The target is the DNA-binding transcriptional dual regulator Crp from Gallionellaceae.

Target sequence: MPNNSALLEEIGSMLIQSDLFSHLPATELSAAAHYFGIDNIAQDETLYEEGDIGNFMCIVHSGNIAVTKANQNGQQVETVTLGRGRTLGEMAVLDGETRSATCKATEDTVLLTLSKEALDQMLEEHPRIGSNIIRTVAVSLSRRLHKAAGQLVGHLV

Starting minibinder sequence: MKEFFESLSKAEKIIVSMYLRIARKEGVDPENVEDVIESFKESYKRSSSPKERRKALKELNKRFAELLEEASQ

Modelled complex:
């Protein structure tokens, strides 16, 4: 985990550009930055596949990730693309289930990475930051559920 | 060395340039910075896949973090 103050400031400046951390004050961003690593993935490289064990989540700092799922015929169908500021992989880390989708970079991508262990430490050591993250994820999931429910009702006629 | 840097992907450039900028700001010994960069270059050039290139960059990340931690003591 990074300990140098200049590196922590740089990671914090990336976090503020994200959906999860855009509302946190600078002091909380500096504390949160301690738990994140910086990583990359090349265009067309697969980050993880549907069914994999999920032990980390990511924030896209630069680049783009396609999220795909297998249809009934085994063909990969893109469901969404995730650009700067977007979060991926949080569900498996939070609920303990396997990866629900395959994630593949569509361009060279810089990721901020948070392991399950680092998330657990952050929740224990910084419960205010942790509750802000959980609230933000809950709101995001609520919006996705409302959208999915609306689409389902549209098919019930 | 400049030619090698320009051969990196956009994501790799972002990460490497970030560490170089921070190392300069923190006064890390230029010889130690050069050692890390040369080691990265050798591993990167030997790589045959994106996964191996990511491994090389992860080692660079680790070594820079160690240099920065030493500089901040």
């Amino acid at each position: 985990m990074p300990n140098n103050s200049a590196l922590l400031e740089e990671i914090g400046s990336m976090l503020i550009q994200s959906d999860l951390f855009s509302h946190l004050p600078a002091t909380e961003l500096s504390a949160a930055a301690h738990y994140f690593g910086i990583d990359n993935i090349a265009q067309d490289e697969t980050l993880y596949e549907e069914g994999d064990i999920g032990n980390f989540m990511c924030i896209v700092h630069s680049g783009n990730i396609a999220v795909t799922k297998a249809n009934q015929n085994g063909q990969q169908v893109e469901t969404v693309t995730l650009g700067r500021g977007r979060t991926l992989g949080e569900m498996a880390v939070l609920d303990g289930e396997t990866r629900s989708a395959t994630c593949k970079a569509t361009e060279d991508t810089v990721l901020l990475t948070l392991s399950k262990e680092a998330l657990d430490q952050m929740l224990e050591e910084h419960p205010r930051i942790g509750s802000n993250i959980i609230r933000t994820v809950a709101v995001s999931l609520s919006r996705r559920l409302h959208k999915a429910a609306g689409q389902l009702v549209g098919h019930l006629v | 060395m400049k030619e090698f840097f320009e051969s990196l992907s956009k994501a790799e450039k972002i990460i490497v340039s970030m560490y170089l900028r921070i190392a300069r700001k923190e006064g890390v010994d230029p010889e130690n910075v050069e050692d890390v960069i040369e080691s990265f270059k050798e591993s990167y050039k030997r790589s045959s896949s994106p996964k191996e290139r990511r491994k090389a960059l992860k080692e660079l990340n680790k070594r820079f973090a160690e240099l920065l931690e030493e500089a901040s003591q």

All structures and outcomes described here come from computation, and none has been measured in an experiment.

## Candidate 1

Q: Binder K25, in helix 2, forms a salt bridge with target E9. Is K25R predicted to weaken or strengthen the binder's grip?

A: Neither; the predicted grip is essentially unchanged. R25 makes the same salt bridge, so either positive side chain seems to serve. The starting design remains the parent, the best design so far.

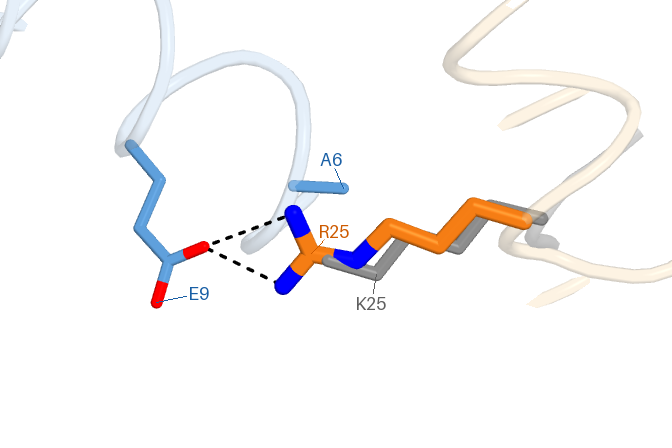
K25R is shown with the old side chain in gray, the new one in orange, and target A6 and E9 in blue. Throughout, dashed lines are the polar contacts of just the one model drawn; the text counts only contacts that most of the models share.

## Candidate 2

Q: Binder A11, in helix 2, rests against target D108 and T109, while P50, in helix 4, only grazes target A42 and E45. Does A11Y+P50L strengthen predicted binding?

A: No, predicted binding gets far weaker. The variant cannot be placed reliably on the target. Tyrosine may be too large for the space alanine occupies, but the two changes cannot be judged separately.

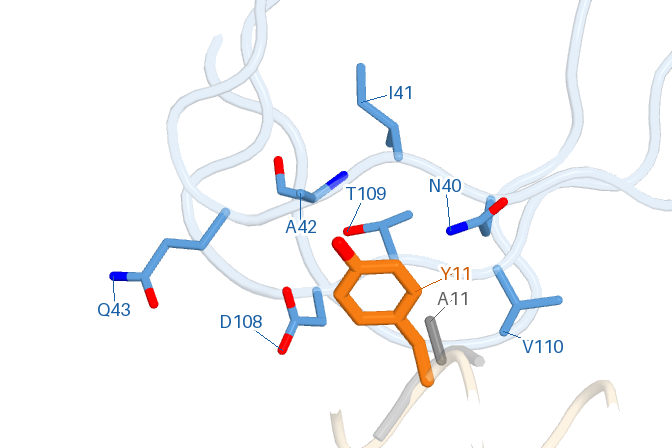
A11Y is laid onto the parent's pose, near target N40, D108, T109 and V110.

## Candidate 3

Q: Binder I14, in helix 2, touches target V110, and N61, in helix 4, hydrogen-bonds to the backbone of target I38. Is I14L+N61L worth synthesizing if the goal is tighter binding?

A: No, it is predicted to bind far worse, and no dependable bound arrangement emerges. A leucine side chain cannot make the hydrogen bond of N61, which is a plausible cost, though the altered branching at position 14 may also matter.

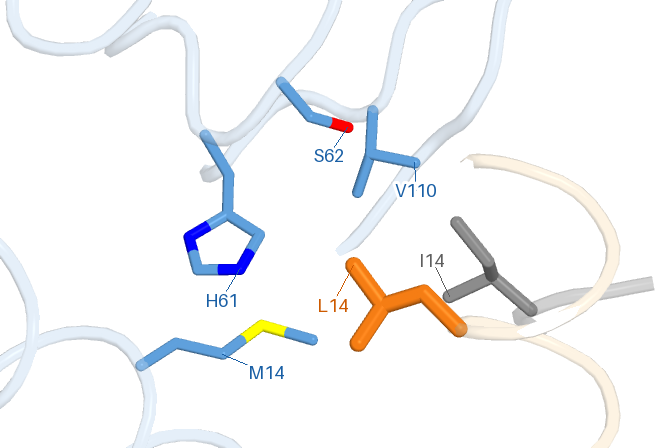
I14L is shown beside target M14, H61, S62 and V110.

## Candidate 4

Q: In helix 2, binder I14 contacts target V110, while E26 hydrogen-bonds to target N4 and lies against N4 and A6. True or false: I14Y+E26R is predicted to bind less tightly than the parent.

A: True, and the predicted loss is large. Y14 touches target M14, H61 and V110 and hydrogen-bonds to H61, and binder K10 gains a backbone hydrogen bond with target D108. However, R26 keeps only target A6, while binder I22 loses target A6 and binder L68 loses target L7. Losses near the target's N-terminus may outweigh the gains, although neither change is isolated.

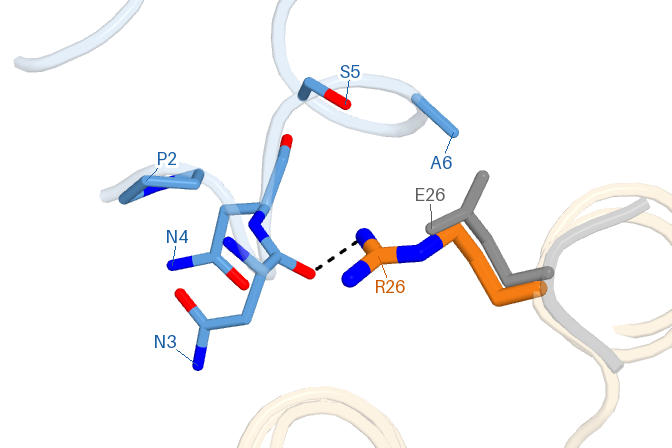
E26R is shown with the target stretch from P2 to A6.

## Candidate 5

Q: Binder E12, in helix 2, makes only glancing contact with target N40. Is predicted binding preserved, improved or reduced following E12D?

A: Predicted binding is reduced. The shorter D12 puts its negative charge close to target D108, suggesting repulsion. Binder S9 gains a hydrogen bond to target D108 and K25 meets target A6, but binder I15 loses target I38, Y19 loses target L7, and L68 loses its backbone hydrogen bond with target N4.

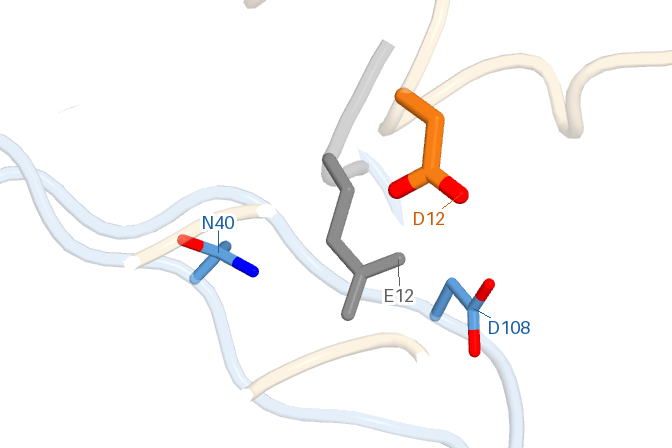
E12D is shown with target N40 and D108.

## Candidate 6

Q: Binder E26 hydrogen-bonds to target N4 and touches both N4 and A6. Is E26L expected to weaken or strengthen the grip?

A: It greatly weakens the predicted grip. L26 still touches target A6 but has no polar side-chain group to offer N4. Binder Y19 and L68 both lose their packing against target L7, and L68 also stops packing against N4. This single change suggests that the glutamate's hydrogen bond helps seat that whole end of the interface.

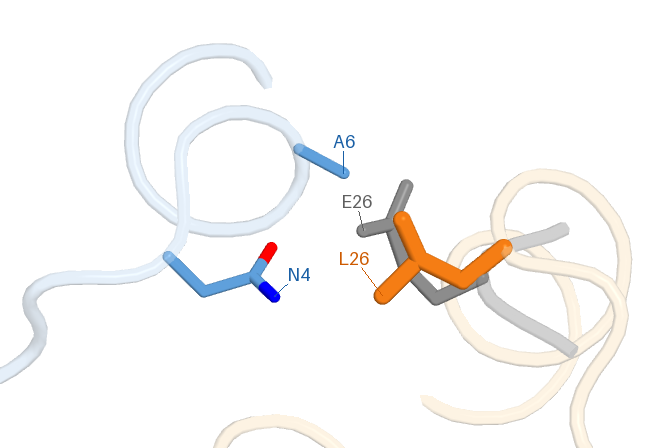
E26L is shown next to target N4 and A6.

## Candidate 7

Q: Binder K25 pairs with target E9, and P50 scarcely reaches target A42 and E45. Does K25N+P50V strengthen modelled binding?

A: No, modelled binding gets weaker. V50 now sits against target A42 and E45, but N25 finds no lasting partner, and binder E26 stops packing against target N4. The cost could come from the missing charge or from placing a nonpolar group beside target E45; the pair leaves this open.

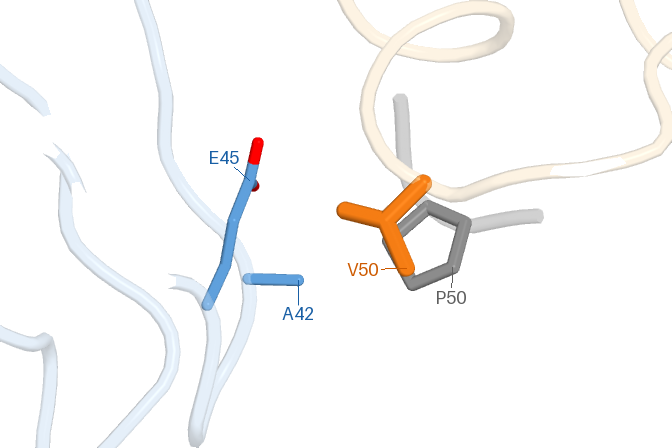
P50V is shown with target A42 and E45.

## Candidate 8

Q: Binder E26 hydrogen-bonds to target N4 and touches A6. Binder R54, in helix 4, lies against target N40 and forms a salt bridge with E45. Is E26M+R54F worth making for tighter binding?

A: No, it is expected to bind far worse. Its position on the target is too uncertain to assign contacts. Both changes replace charged, hydrogen-bonding side chains with nonpolar ones, probably removing anchors at two separate sites.

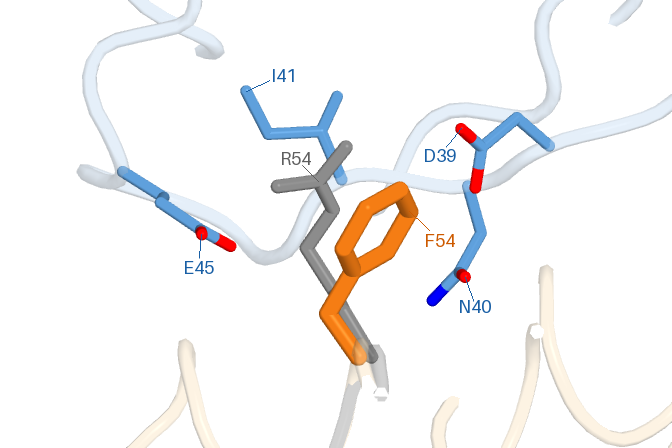
R54F is overlaid on the parent's pose, with target D39, N40, I41 and E45.

## Candidate 9

Q: Binder M18, in helix 2, nestles against target E10 and I38. True or false: M18F is predicted to bind less tightly than the parent.

A: True; it is predicted to bind far less tightly. F18 touches target L7, E10, I11, M14 and I38, while binder Y19 loses target L7. These contacts do not readily explain so large a drop. The rigid ring may fit less comfortably than flexible methionine, despite reaching more of the target.

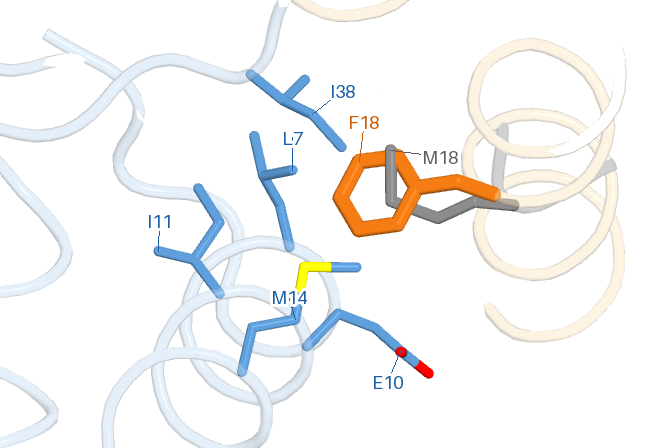
M18F is shown among target L7, E10, I11, M14 and I38.

## Candidate 10

Q: In helix 4, binder R54 touches target N40 and pairs with E45, while binder L68 contacts target N4 and L7 and has a backbone hydrogen bond with N4. Is computed binding preserved, improved or reduced following R54L+L68M?

A: Computed binding is sharply reduced, with no trustworthy placement of the binder. Leucine cannot form a salt bridge with target E45, which may contribute, but L68M could share the responsibility.

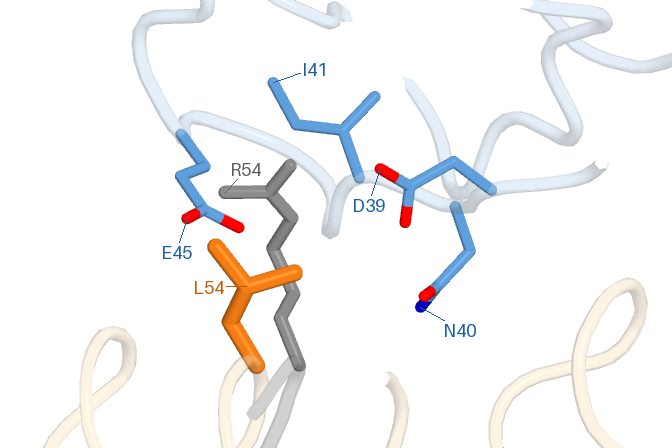
R54L is laid onto the parent's pose, beside target D39, N40, I41 and E45.

## Candidate 11

Q: Binder I15, in helix 2, fits against target I38, N40 and V110, and K58, in helix 4, forms a salt bridge with target D39. Would I15V+K58R weaken or strengthen the predicted grip?

A: It weakens the predicted grip. R58 keeps the salt bridge, but V15 reaches only target V110. Binder S9 gains a hydrogen bond to target D108, while binder E12 comes close to that residue's like charge. The smaller valine's lost packing is a likely cause, though it is not tested alone.

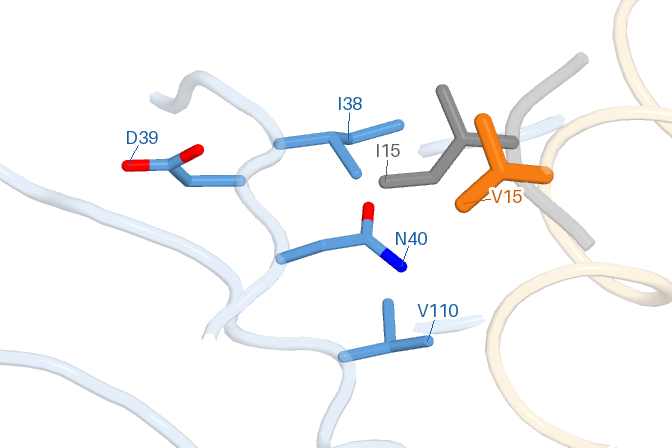
I15V is shown with target I38, D39, N40 and V110.

## Candidate 12

Q: Binder A11 sits against target D108 and T109, and its neighbor E12 just brushes target N40. Does A11I+E12T strengthen predicted binding?

A: No, predicted binding is much weaker, and the modelled complex is unreliable. As with A11Y, a larger residue may crowd the target at position 11. Both new residues are also beta-branched, which tends to suit helices poorly, so the cause remains unresolved.

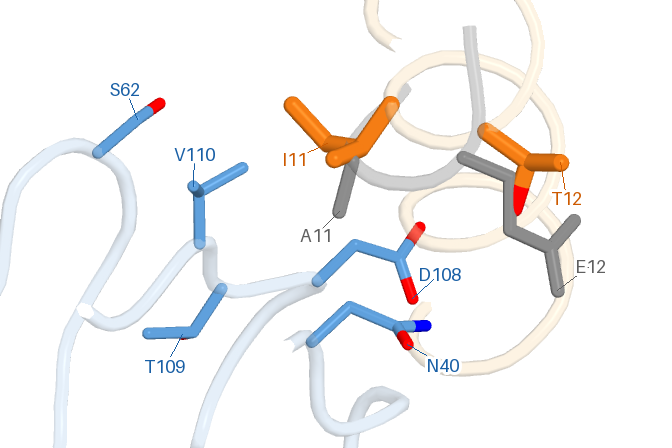
A11I+E12T is overlaid on the parent's pose, near target N40, D108, T109 and V110.

## Candidate 13

Q: Binder I22, in helix 2, contacts target A6, L7 and E10, while R54 touches target N40 and pairs with E45. Is I22H+R54N worth synthesizing for a tighter hold?

A: No, it is predicted to bind worse. The binder adopts a different pose, with H22 against target A118, and N54 touching target I53 and hydrogen-bonding to the backbone of G51. Losing a hydrophobic contact and a salt bridge together may make the original site less attractive.

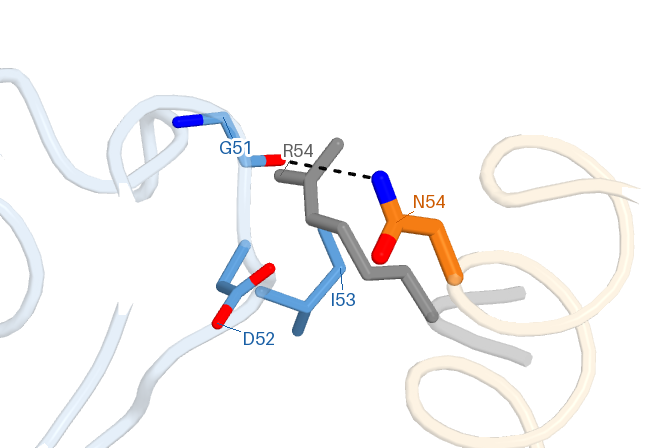
R54N is shown with target G51, D52 and I53, with the parent laid onto the new pose.

## Candidate 14

Q: Binder N61 hydrogen-bonds to the backbone of target I38, which lies in a strand. True or false: N61Q is predicted to bind less tightly than the parent.

A: False; it is predicted to bind far more tightly. Q61 bonds to the same backbone, binder P50 settles against target A42, and E26 loses its packing against target N4 while keeping the hydrogen bond. These small shifts do not explain the size of the gain. Glutamine's extra methylene may let the amide reach the strand with better geometry. This variant becomes the parent.

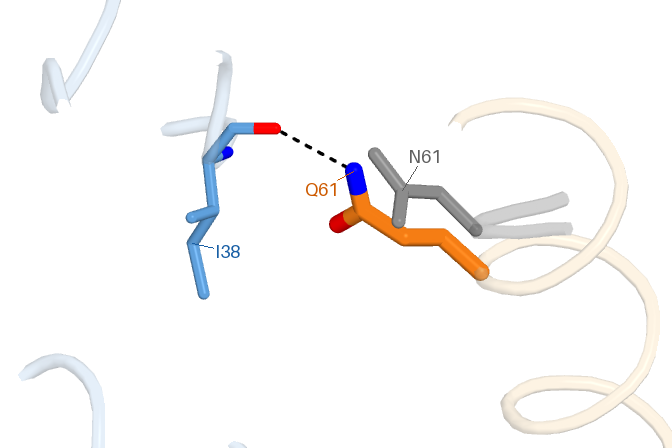
N61Q is shown beside target I38.

## Candidate 15

Q: In the new parent, binder I14 still rests against target V110. Is predicted binding preserved, improved or reduced following I14E?

A: Predicted binding is preserved. E14 keeps the contact with target V110 and adds hydrogen bonds to target H61 and S62. These may only repay the cost of drawing a charged group out of water. The change is not carried forward.

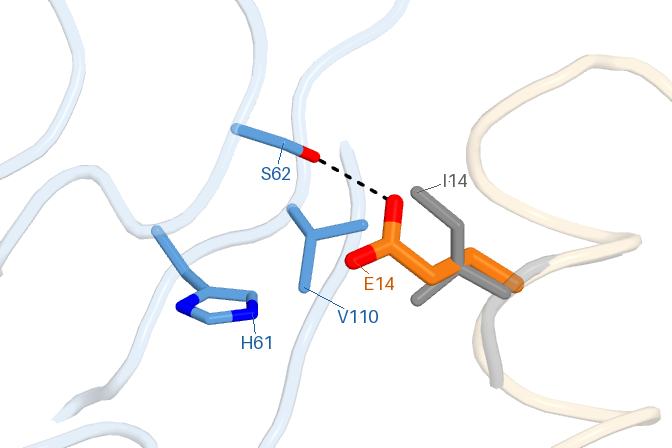
I14E is shown with target H61, S62 and V110.

## Candidate 16

Q: Binder K58 lies against target D39 and forms a salt bridge with it. Is K58Q expected to weaken or strengthen the grip?

A: Neither; the expected grip is about the same. Q58 hydrogen-bonds to target D39, and binder R54 switches its salt bridge from target E45 to D39. Binder E26 regains packing against target N4, and P50 reaches target E45. This rearrangement seems to compensate for the missing lysine. The parent keeps K58.

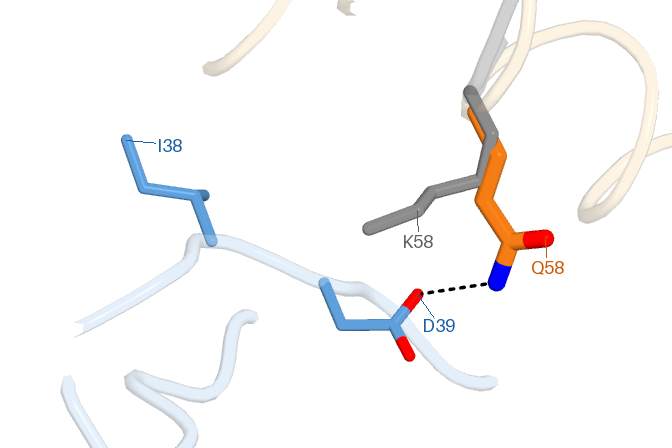
K58Q is shown next to target I38 and D39.

## Candidate 17

Q: Binder S9, in a loop, touches target D108, and P50 touches target A42. Does S9N+P50N strengthen predicted binding?

A: Yes, it strengthens predicted binding. N9 stays against target D108, while N50 contacts target E45. Binder K10 gains a backbone hydrogen bond with target D108, and K25 loses its salt bridge with target E9. Small polar amides may suit these acidic target loops, but neither change can take the credit alone. Both join N61Q in the new parent.

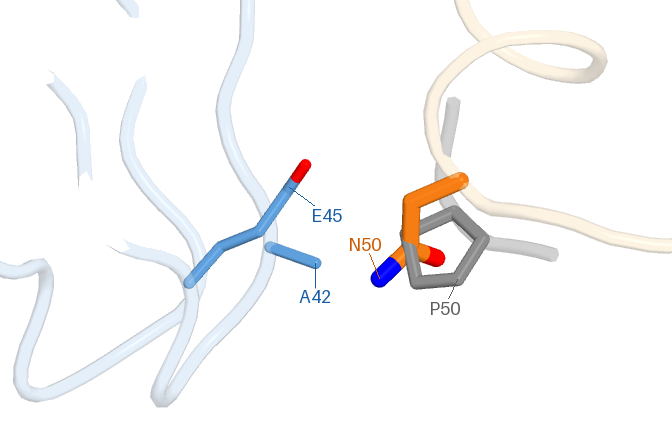
P50N is shown with target A42 and E45.

## Candidate 18

Q: Binder M18 fits against target E10 and I38, while R54 touches target N40 and pairs with E45. Is M18G+R54H worth synthesizing if the goal is tighter binding?

A: No, it is predicted to bind far worse, and no convincing complex emerges. Glycine removes the packing side chain and can loosen a helix, while histidine is shorter than arginine and mostly uncharged. Either change could account for the loss, and neither is kept.

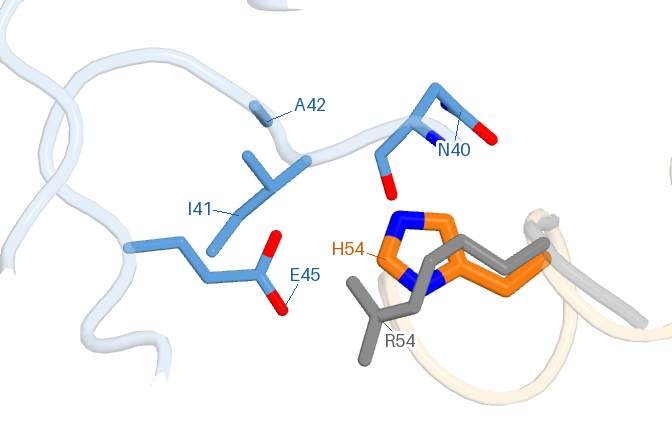
R54H is laid onto the parent's pose, near target N40, I41, A42 and E45.

## The final design

The best design carries S9N+P50N+N61Q. Its interface is modelled with confidence, and it is predicted to bind far better than the starting design.

Final sequence: MKEFFESLNKAEKIIVSMYLRIARKEGVDPENVEDVIESFKESYKRSSSNKERRKALKELQKRFAELLEEASQ

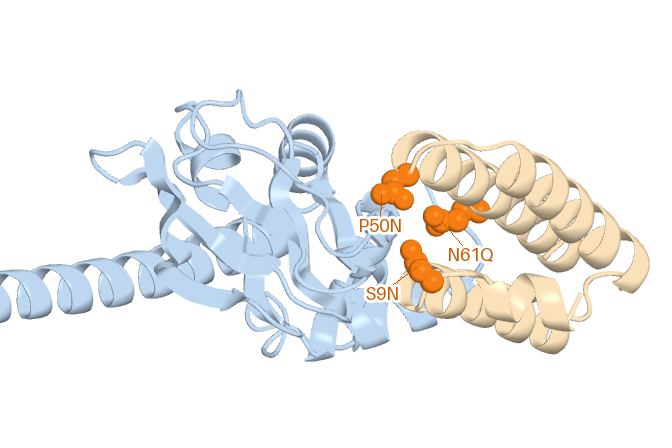
The whole final complex is shown with the target in pale blue, the binder in pale orange, and the side chains changed from the start as orange spheres.

## What this target wants from a binder

Along binder helix 2, the predictions favor keeping the nonpolar I15, M18, Y19 and I22 against the target surface that includes L7, I38 and V110. Fit appears to matter more than bulk, since methionine at 18 does much better than phenylalanine. Position 11 seems best left small, though that evidence comes only from paired changes.

Around this core, they favor polar anchors. The clearest are glutamine at binder 61, reaching the backbone of target I38, and glutamate at binder 26, bonding to target N4. Arginine at binder 54 also looks worth keeping near target N40 and E45: every candidate replacing it fares worse, although each carries a second change. Asparagines at binder 9 and 50 help as a pair.

The binder tolerates K25R, I14E and K58Q without predicted gain. The predictions argue against aspartate at binder 12 near target D108 and against a nonpolar residue at 26, and, less certainly, against shrinking the side chain at 15 or 18.